How does a binder grip a surface where greasy side chains lie among polar and charged ones? It has to cover the hydrophobic groups without stranding polar atoms away from water or a hydrogen-bond partner. That is the problem a nanobody faces at this site on a Fis family transcriptional regulator from Psychrosphaera.

Target sequence: MRKTDKKIDNQIRQILTELCEDYFESVSGFKWLTHLVDYSNFPSSLKVICIFEQQSDIDQFLSFPTTANINQIQLLSVLNKKLTDVAIKIKKLDKLMQFDNEMSCLTEHNGNWANRLKTSY

Starting nanobody: QVQLQESGGGLVEAGGSLRLSCLGSGLTIELYNIGWFRQAPGKEREFVASIVVILNYTNYADSVKGRFTISRDNAKNTVYLQMSSLKPEDTAVYYCAGLSYLNTEVWGQGTQVTVSS

This is the structural model for those sequences.
Amino acid sequence: MRKTDKKIDNQIRQILTELCEDYFESVSGFKWLTHLVDYSNFPSSLKVICIFEQQSDIDQFLSFPTTANINQIQLLSVLNKKLTDVAIKIKKLDKLMQFDNEMSCLTEHNGNWANRLKTSY
Amino acid sequence: QVQLQESGGGLVEAGGSLRLSCLGSGLTIELYNIGWFRQAPGKEREFVASIVVILNYTNYADSVKGRFTISRDNAKNTVYLQMSSLKPEDTAVYYCAGLSYLNTEVWGQGTQVTVSS
């Protein structure tokens, strides 16, 4: 990883930490998130994977009408603004934020997130 | 000025198909969670299907799963509800509704769907 890629990666980690602390803390069923990036195809390759306990938690978060204090569209807008503020411009926002869950990883990949993220994303 | 407008309702025989359209005016559907709801006479309004447009994430009521498909066309600023294998109990006024990132709701005027036996 080049020094400029490492700086960008640190900026993304800080943005995602803020997203968790300021917005995901109140979201029922949310567990953790991570990012995936290929710096040879940046920023197009950037994906943020939001991990919930189980699929029903994701369905509830994405439901209409929502029961959450913040909806997924607001979260995507906040993420995009934070990225833009550090000159990271995403053209296809529909692929930026994605959702997964611990129970599916347990069932389909025996709880191995490294393998699931490599093969499914 | 911000409006959702339904179209495509009508009379269809049981087993038939119909496609409803939800056109956005004064809004960009990609910034909305769009849902279809229906209300039969004397019944409460019920959820049918929804799409988080930017994510192309869809959800369906159990009663329509496998028969109805919600989709988007961002270029036309339109959400569709493709209804197949229609039953008399699908007869209702169908409403399109949107929820923005500011948690504001927008509702259409409704379109009548009538399924004859």

Numbering is sequential along each chain and follows no antibody scheme. At the start, the binder's CDR2 loop lies against target Leu62, Leu76 and Phe99, CDR3 reaches target Asn71 and Ile73, and several binder residues surround target Phe64. All structures and outcomes here are computed, and none has been tested experimentally. Each mutant is made from the running best and compared with it.

## Y57H

Is Y57H predicted to enhance affinity, reduce it or leave it alone? To enhance it. In CDR2, Tyr57 hydrogen-bonds to target Asp59 and rests against Leu62, while histidine keeps only the Leu62 contact in this model. Elsewhere, binder Asn33 trades its bonds to the target backbone for one to Gln72, and binder Ser50 meets target Phe64. The gain may come from this wider adjustment. Y57H is carried forward.

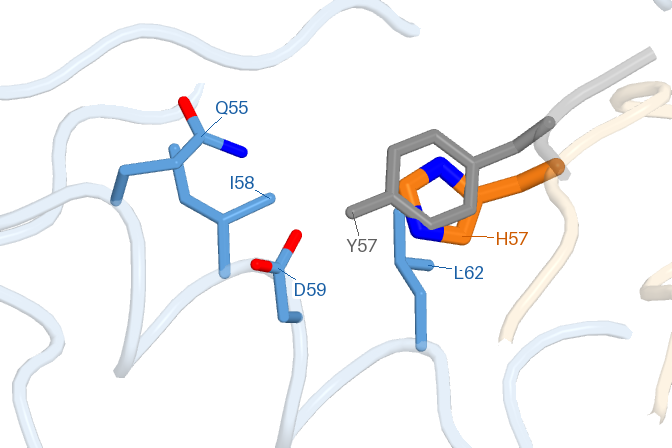
Y57H, with the old side chain gray, the new one orange, and target Gln55, Ile58, Asp59 and Leu62 blue. Throughout, dashed lines are the polar contacts of just the one model drawn; only those that persist from model to model count as bonds in the text.

## N59Q

What consequence does N59Q have for binding? Predicted binding becomes much weaker. Asn59 in CDR2 hydrogen-bonds to the backbone of target Leu62, and the mutant cannot be placed reliably on the target. Glutamine offers the same amide one carbon farther out, which suggests that reach matters here.

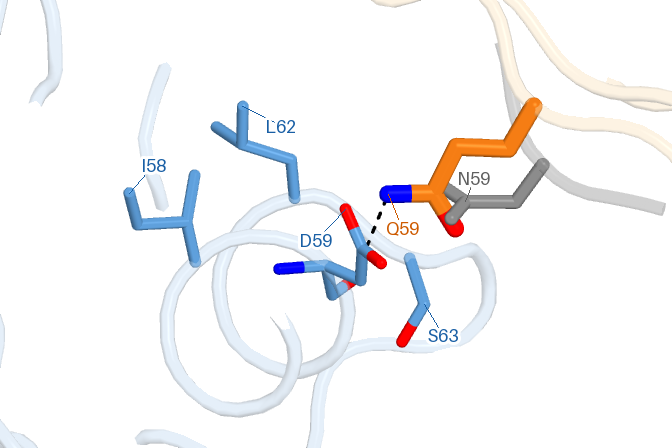
N59Q beside target Ile58, Asp59, Leu62 and Ser63.

## L55V

Does L55V sacrifice binding strength? Yes, a large loss is predicted. Leu55 in CDR2 leans on target Phe99, and with valine no dependable complex emerges. The shorter side chain probably falls short of the ring.

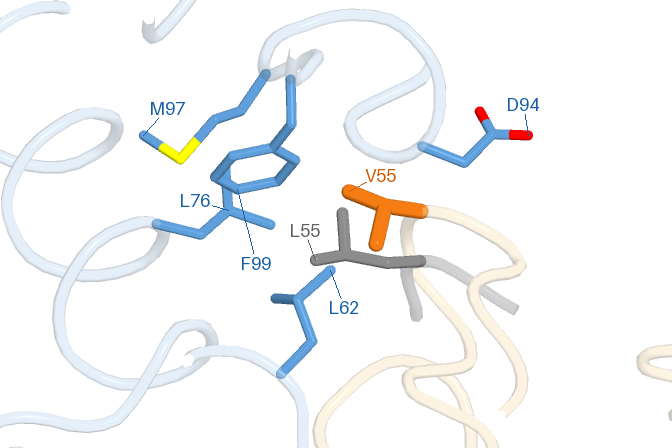
L55V with target Leu62, Leu76, Asp94, Met97 and Phe99.

## N33Y

How is N33Y best categorised? As strongly affinity-reducing, by prediction. Asn33 in CDR1 touches target Phe64 and Pro65 and hydrogen-bonds to Gln72. The mutant's placement is uncertain, but a bulky ring seems unlikely to reproduce the small amide's fit.

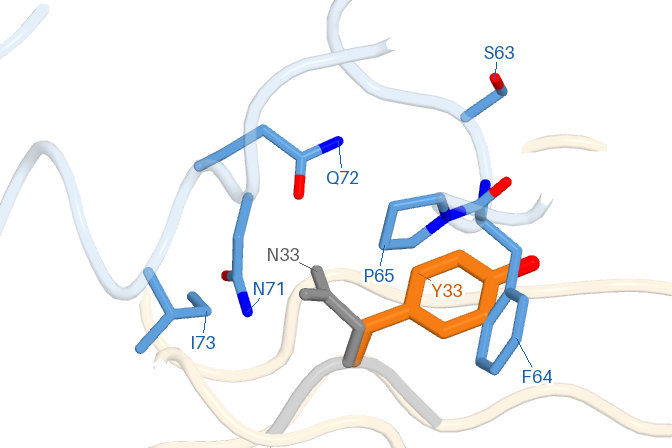
N33Y laid onto the earlier design's pose, near target Phe64, Pro65, Asn71 and Gln72.

## V52L

What does V52L do to binding? It is expected to weaken it greatly. Val52 in CDR2 nestles against target Leu62 and Ile73, whereas the leucine mutant finds no convincing position. Both side chains are hydrophobic, so the extra length or different branching is the likely trouble.

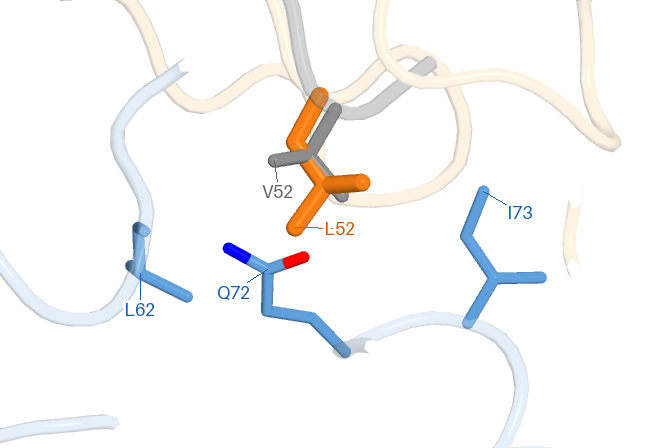
V52L with target Leu62, Gln72 and Ile73.

## V52T

Does V52T cost binding strength? Yes, the computed cost is large. Threonine is close to valine in shape, but would bring a hydroxyl to a spot bordered by target Leu62 and Ile73. Burying it may be unfavorable, though the modelled complex is too uncertain to show this.

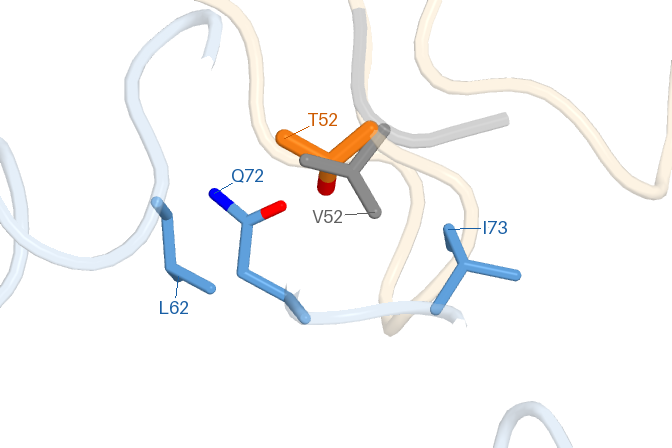
V52T laid onto the earlier design's pose, beside target Leu62, Gln72 and Ile73.

## L55W

Is L55W affinity-enhancing, affinity-reducing or neutral? It is predicted to be strongly enhancing. Where binder Leu55 meets only target Phe99, tryptophan also lies against Leu62, Gln72, Leu76, Asp94 and Met97, and hydrogen-bonds to the Met97 backbone. The indole appears to suit this mixed surface, with a broad face to cover hydrophobic groups and an NH to satisfy a backbone carbonyl. L55W joins Y57H in the running best.

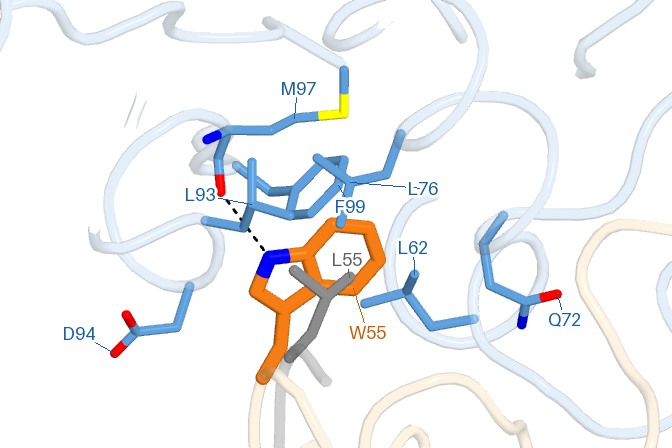
L55W among target Leu62, Gln72, Leu76, Asp94, Met97 and Phe99.

## S100D

What follows for binding from S100D? Modelled binding becomes stronger. This CDR3 position bonds to target Asn71 through its backbone both before and after, and the new carboxylate gains no partner. Some contacts shift elsewhere, with binder Val52 regaining target Ile73, but they do not clearly explain the improvement. S100D is kept.

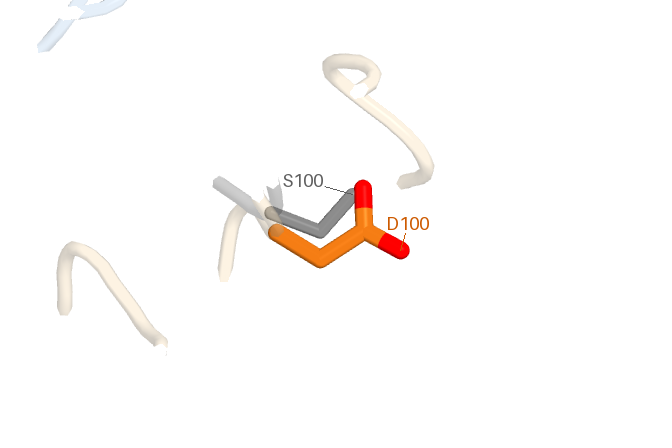
S100D, with no target residue close enough to be drawn.

## W55Q

Does W55Q give up binding strength? Yes, a great deal in the prediction. Binder Trp55 has broad packing and a bond to the target backbone, while glutamine merely grazes target Asp94, Met97, Gln98 and Phe99. Neighboring binder Ile54 also loses target Leu93 and Asp94. A hydrogen-bond donor without the ring is apparently not enough.

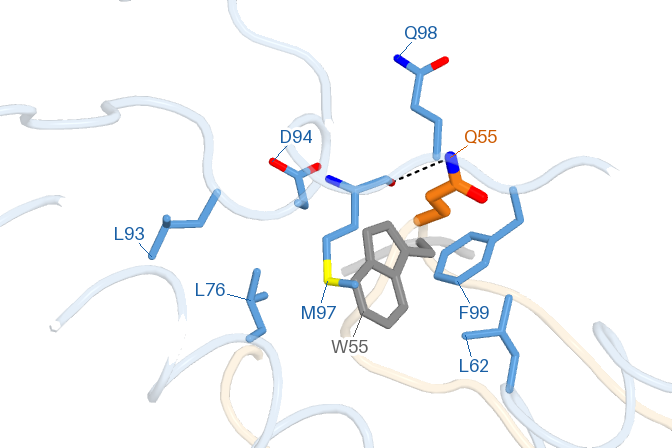
W55Q with target Asp94, Met97, Gln98 and Phe99.

## G35V

Which way does G35V move affinity, if at all? Predicted affinity falls sharply. Gly35 in CDR1 only brushes target Phe64. Valine makes fuller contact, but binder Phe37, in the framework, loses its own hold on that ring. Glycine's lack of a side chain may be what leaves Phe64 room to settle in.

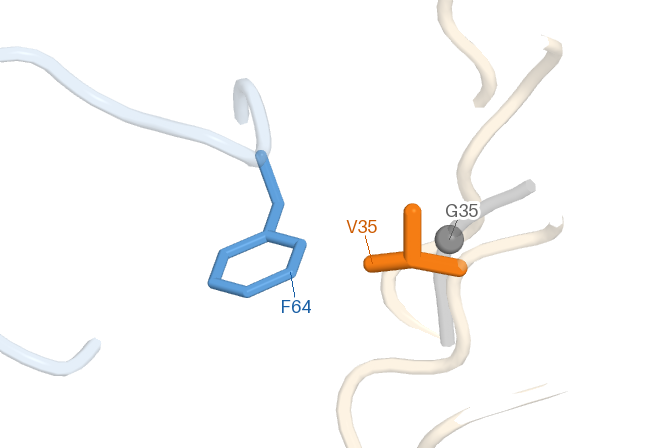
G35V next to target Phe64.

## I34T

What effect does I34T have on binding? Computed binding is far weaker, with no trustworthy arrangement of the two proteins. Ile34 in CDR1 has only a glancing contact with target Phe64, so the interface does not explain the loss. This position usually points into a nanobody's core, where a polar replacement could unsettle the loop.

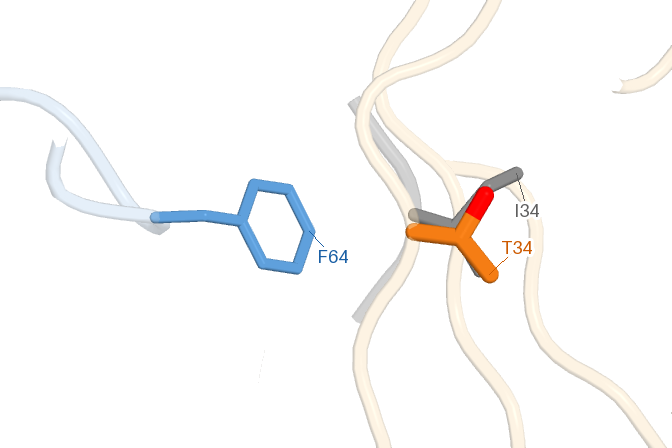
I34T near target Phe64.

## N33G

Is binding strength sacrificed with N33G? Yes, the predicted loss is large, and the mutant has no well-defined bound position. In the running best, binder Asn33 hydrogen-bonds to target Asn71 and Gln72 while touching Phe64 and Pro65. Since both glycine and tyrosine fare badly, the position seems to need a compact polar side chain.

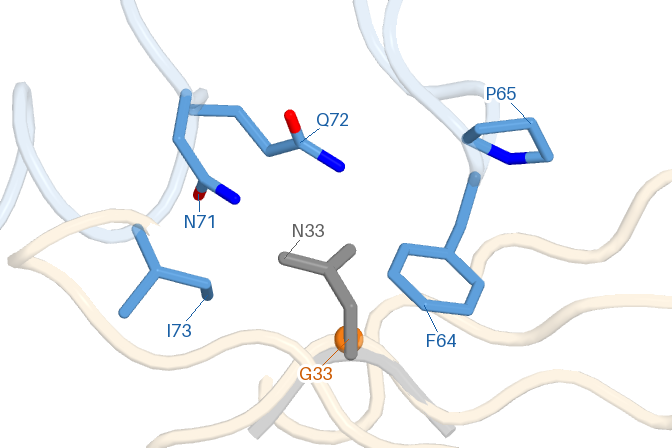
N33G with target Phe64, Pro65, Asn71, Gln72 and Ile73.

## I54Y

Does I54Y count as enhancing, reducing or neutral for affinity? Strongly reducing, as modelled. Ile54 in CDR2 sits against target Leu76, Leu93 and Asp94. Tyrosine may be too long for that space beside binder Trp55, though there is no reliable complex to confirm it.

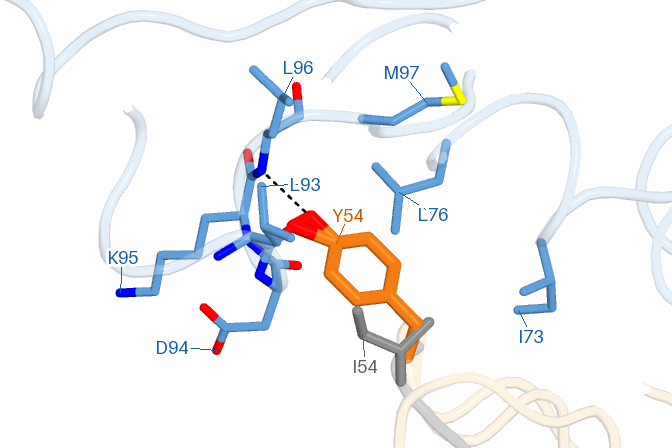
I54Y with target Ile73, Leu76, Leu93, Asp94 and Met97.

## W55G

How does binding respond to W55G? It is predicted to become far weaker, and the binder's placement becomes doubtful. Glycine removes the ring that spans target Leu62, Leu76 and Phe99, along with its bond to the Met97 backbone. This supports reading binder Trp55 as an anchor.

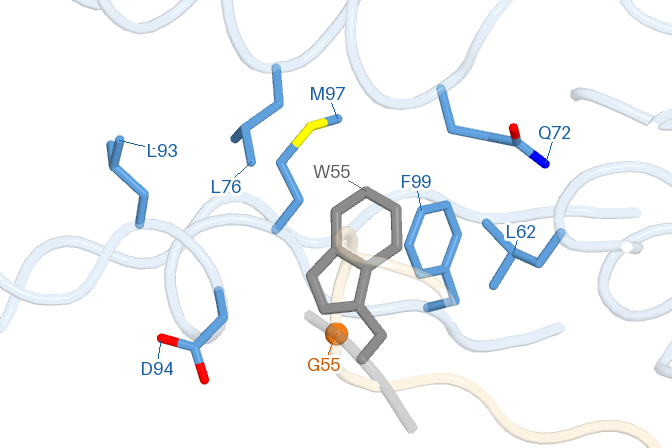
W55G among target Leu62, Gln72, Leu76, Asp94, Met97 and Phe99.

## G35L

Does G35L sacrifice binding strength? Yes, a steep drop is expected. Leucine presses on target Phe64, which glycine scarcely reaches, but binder Phe37 loses that ring and binder Asn33 loses target Pro65. Valine has the same effects, suggesting that added bulk here buys its contact by displacing better ones.

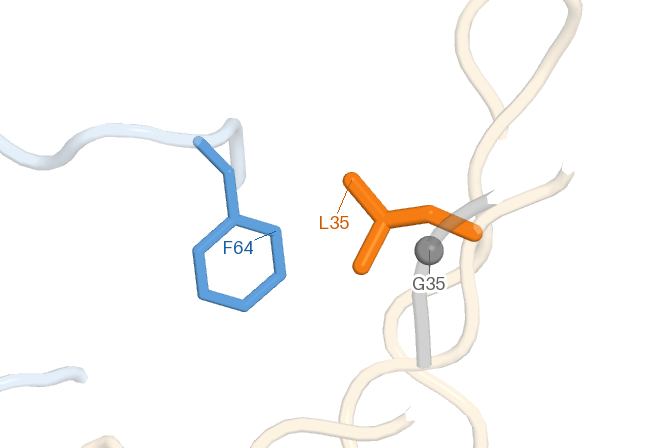
G35L next to target Phe64.

## V52T alongside Trp55 and Asp100

How is V52T categorised now that the binder carries L55W and S100D? As strongly affinity-reducing in the prediction, again without a credible complex. Binder Val52 now contacts target Gln72 as well as Leu62 and Ile73. The improvements elsewhere do not seem to offset a hydroxyl in this largely nonpolar spot.

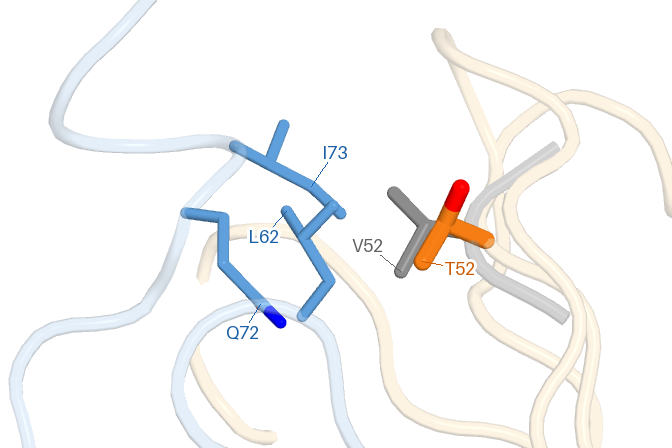
V52T with target Leu62, Gln72 and Ile73.

## V52I

What consequence does V52I have for binding? Predicted binding becomes weaker. Isoleucine keeps valine's contacts with target Leu62 and Gln72 but loses Ile73. The penalty is milder than for leucine or threonine, perhaps because isoleucine is both nonpolar and branched near the backbone like valine, and only a little too large.

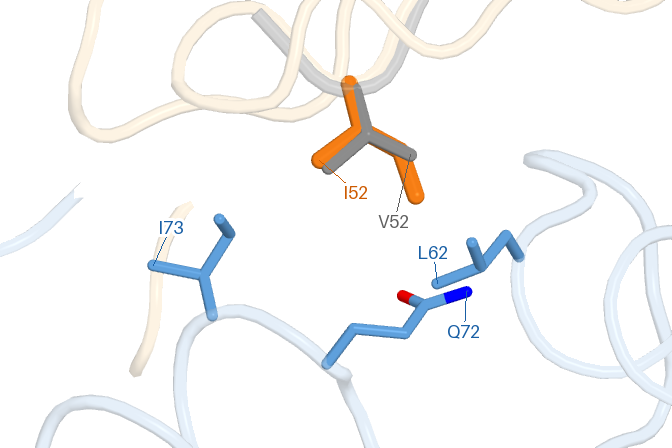
V52I with target Leu62, Gln72 and Ile73.

## N103F

Does N103F cost binding strength? Yes, computed strength declines. Asn103 in CDR3 touches target Asn71 and hydrogen-bonds to it. Phenylalanine keeps the touch and adds target Pro65, but cannot form the bond. The extra packing apparently does not repay the loss of a polar partner.

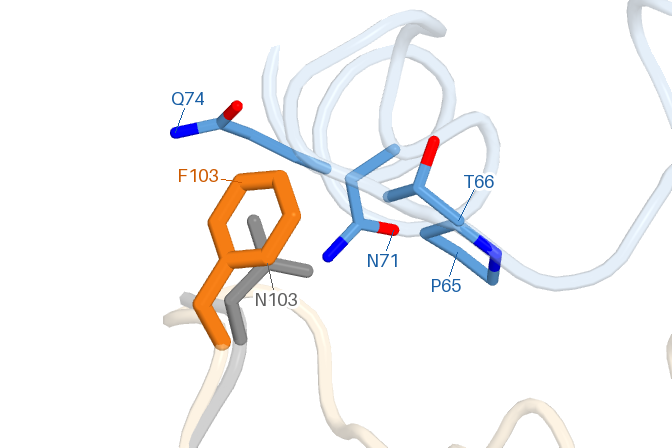
N103F with target Pro65, Thr66, Asn71 and Gln74.

## The resulting design

Which design comes out best overall? The one carrying Y57H, L55W and S100D. It is predicted to bind far better than the starting nanobody, and its interface is modelled with confidence.

Its sequence: QVQLQESGGGLVEAGGSLRLSCLGSGLTIELYNIGWFRQAPGKEREFVASIVVIWNHTNYADSVKGRFTISRDNAKNTVYLQMSSLKPEDTAVYYCAGLDYLNTEVWGQGTQVTVSS

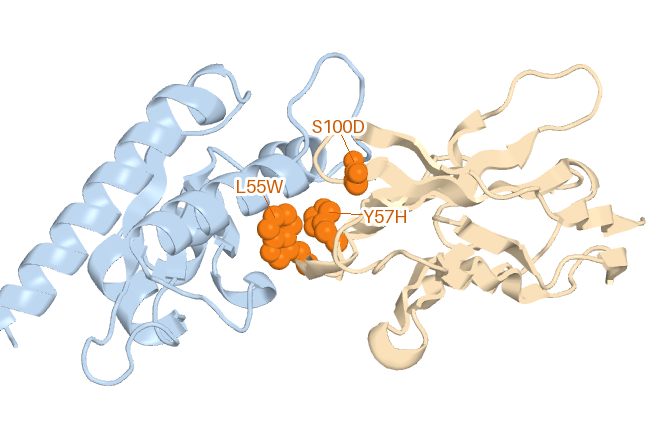
The whole final complex, with the target pale blue, the binder pale orange and the side chains that differ from the start as orange spheres.

What does this target want from a binder? The predictions favor a hydrophobic grip by CDR2. Tryptophan at binder position 55 covers the target surface around Leu62, Leu76 and Phe99 while bonding to the Met97 backbone. Beside it, position 54 does better with isoleucine than with tyrosine, and position 52 prefers small, nonpolar valine.

Around that grip, they favor compact polar side chains. Binder Asn33 bonds to target Asn71 and Gln72, binder Asn59 to the target Leu62 backbone, and binder Asn103 to target Asn71. Histidine is preferred to tyrosine at binder position 57, where it bonds to target Asp59 in the final model. Aspartate helps at position 100 for reasons the contacts leave open.

The predictions argue against shrinking binder position 55, putting a hydroxyl at 34 or 52, or replacing the hydrogen-bonding asparagines. They also favor keeping glycine at 35, which appears to leave target Phe64 room to rest against binder Phe37.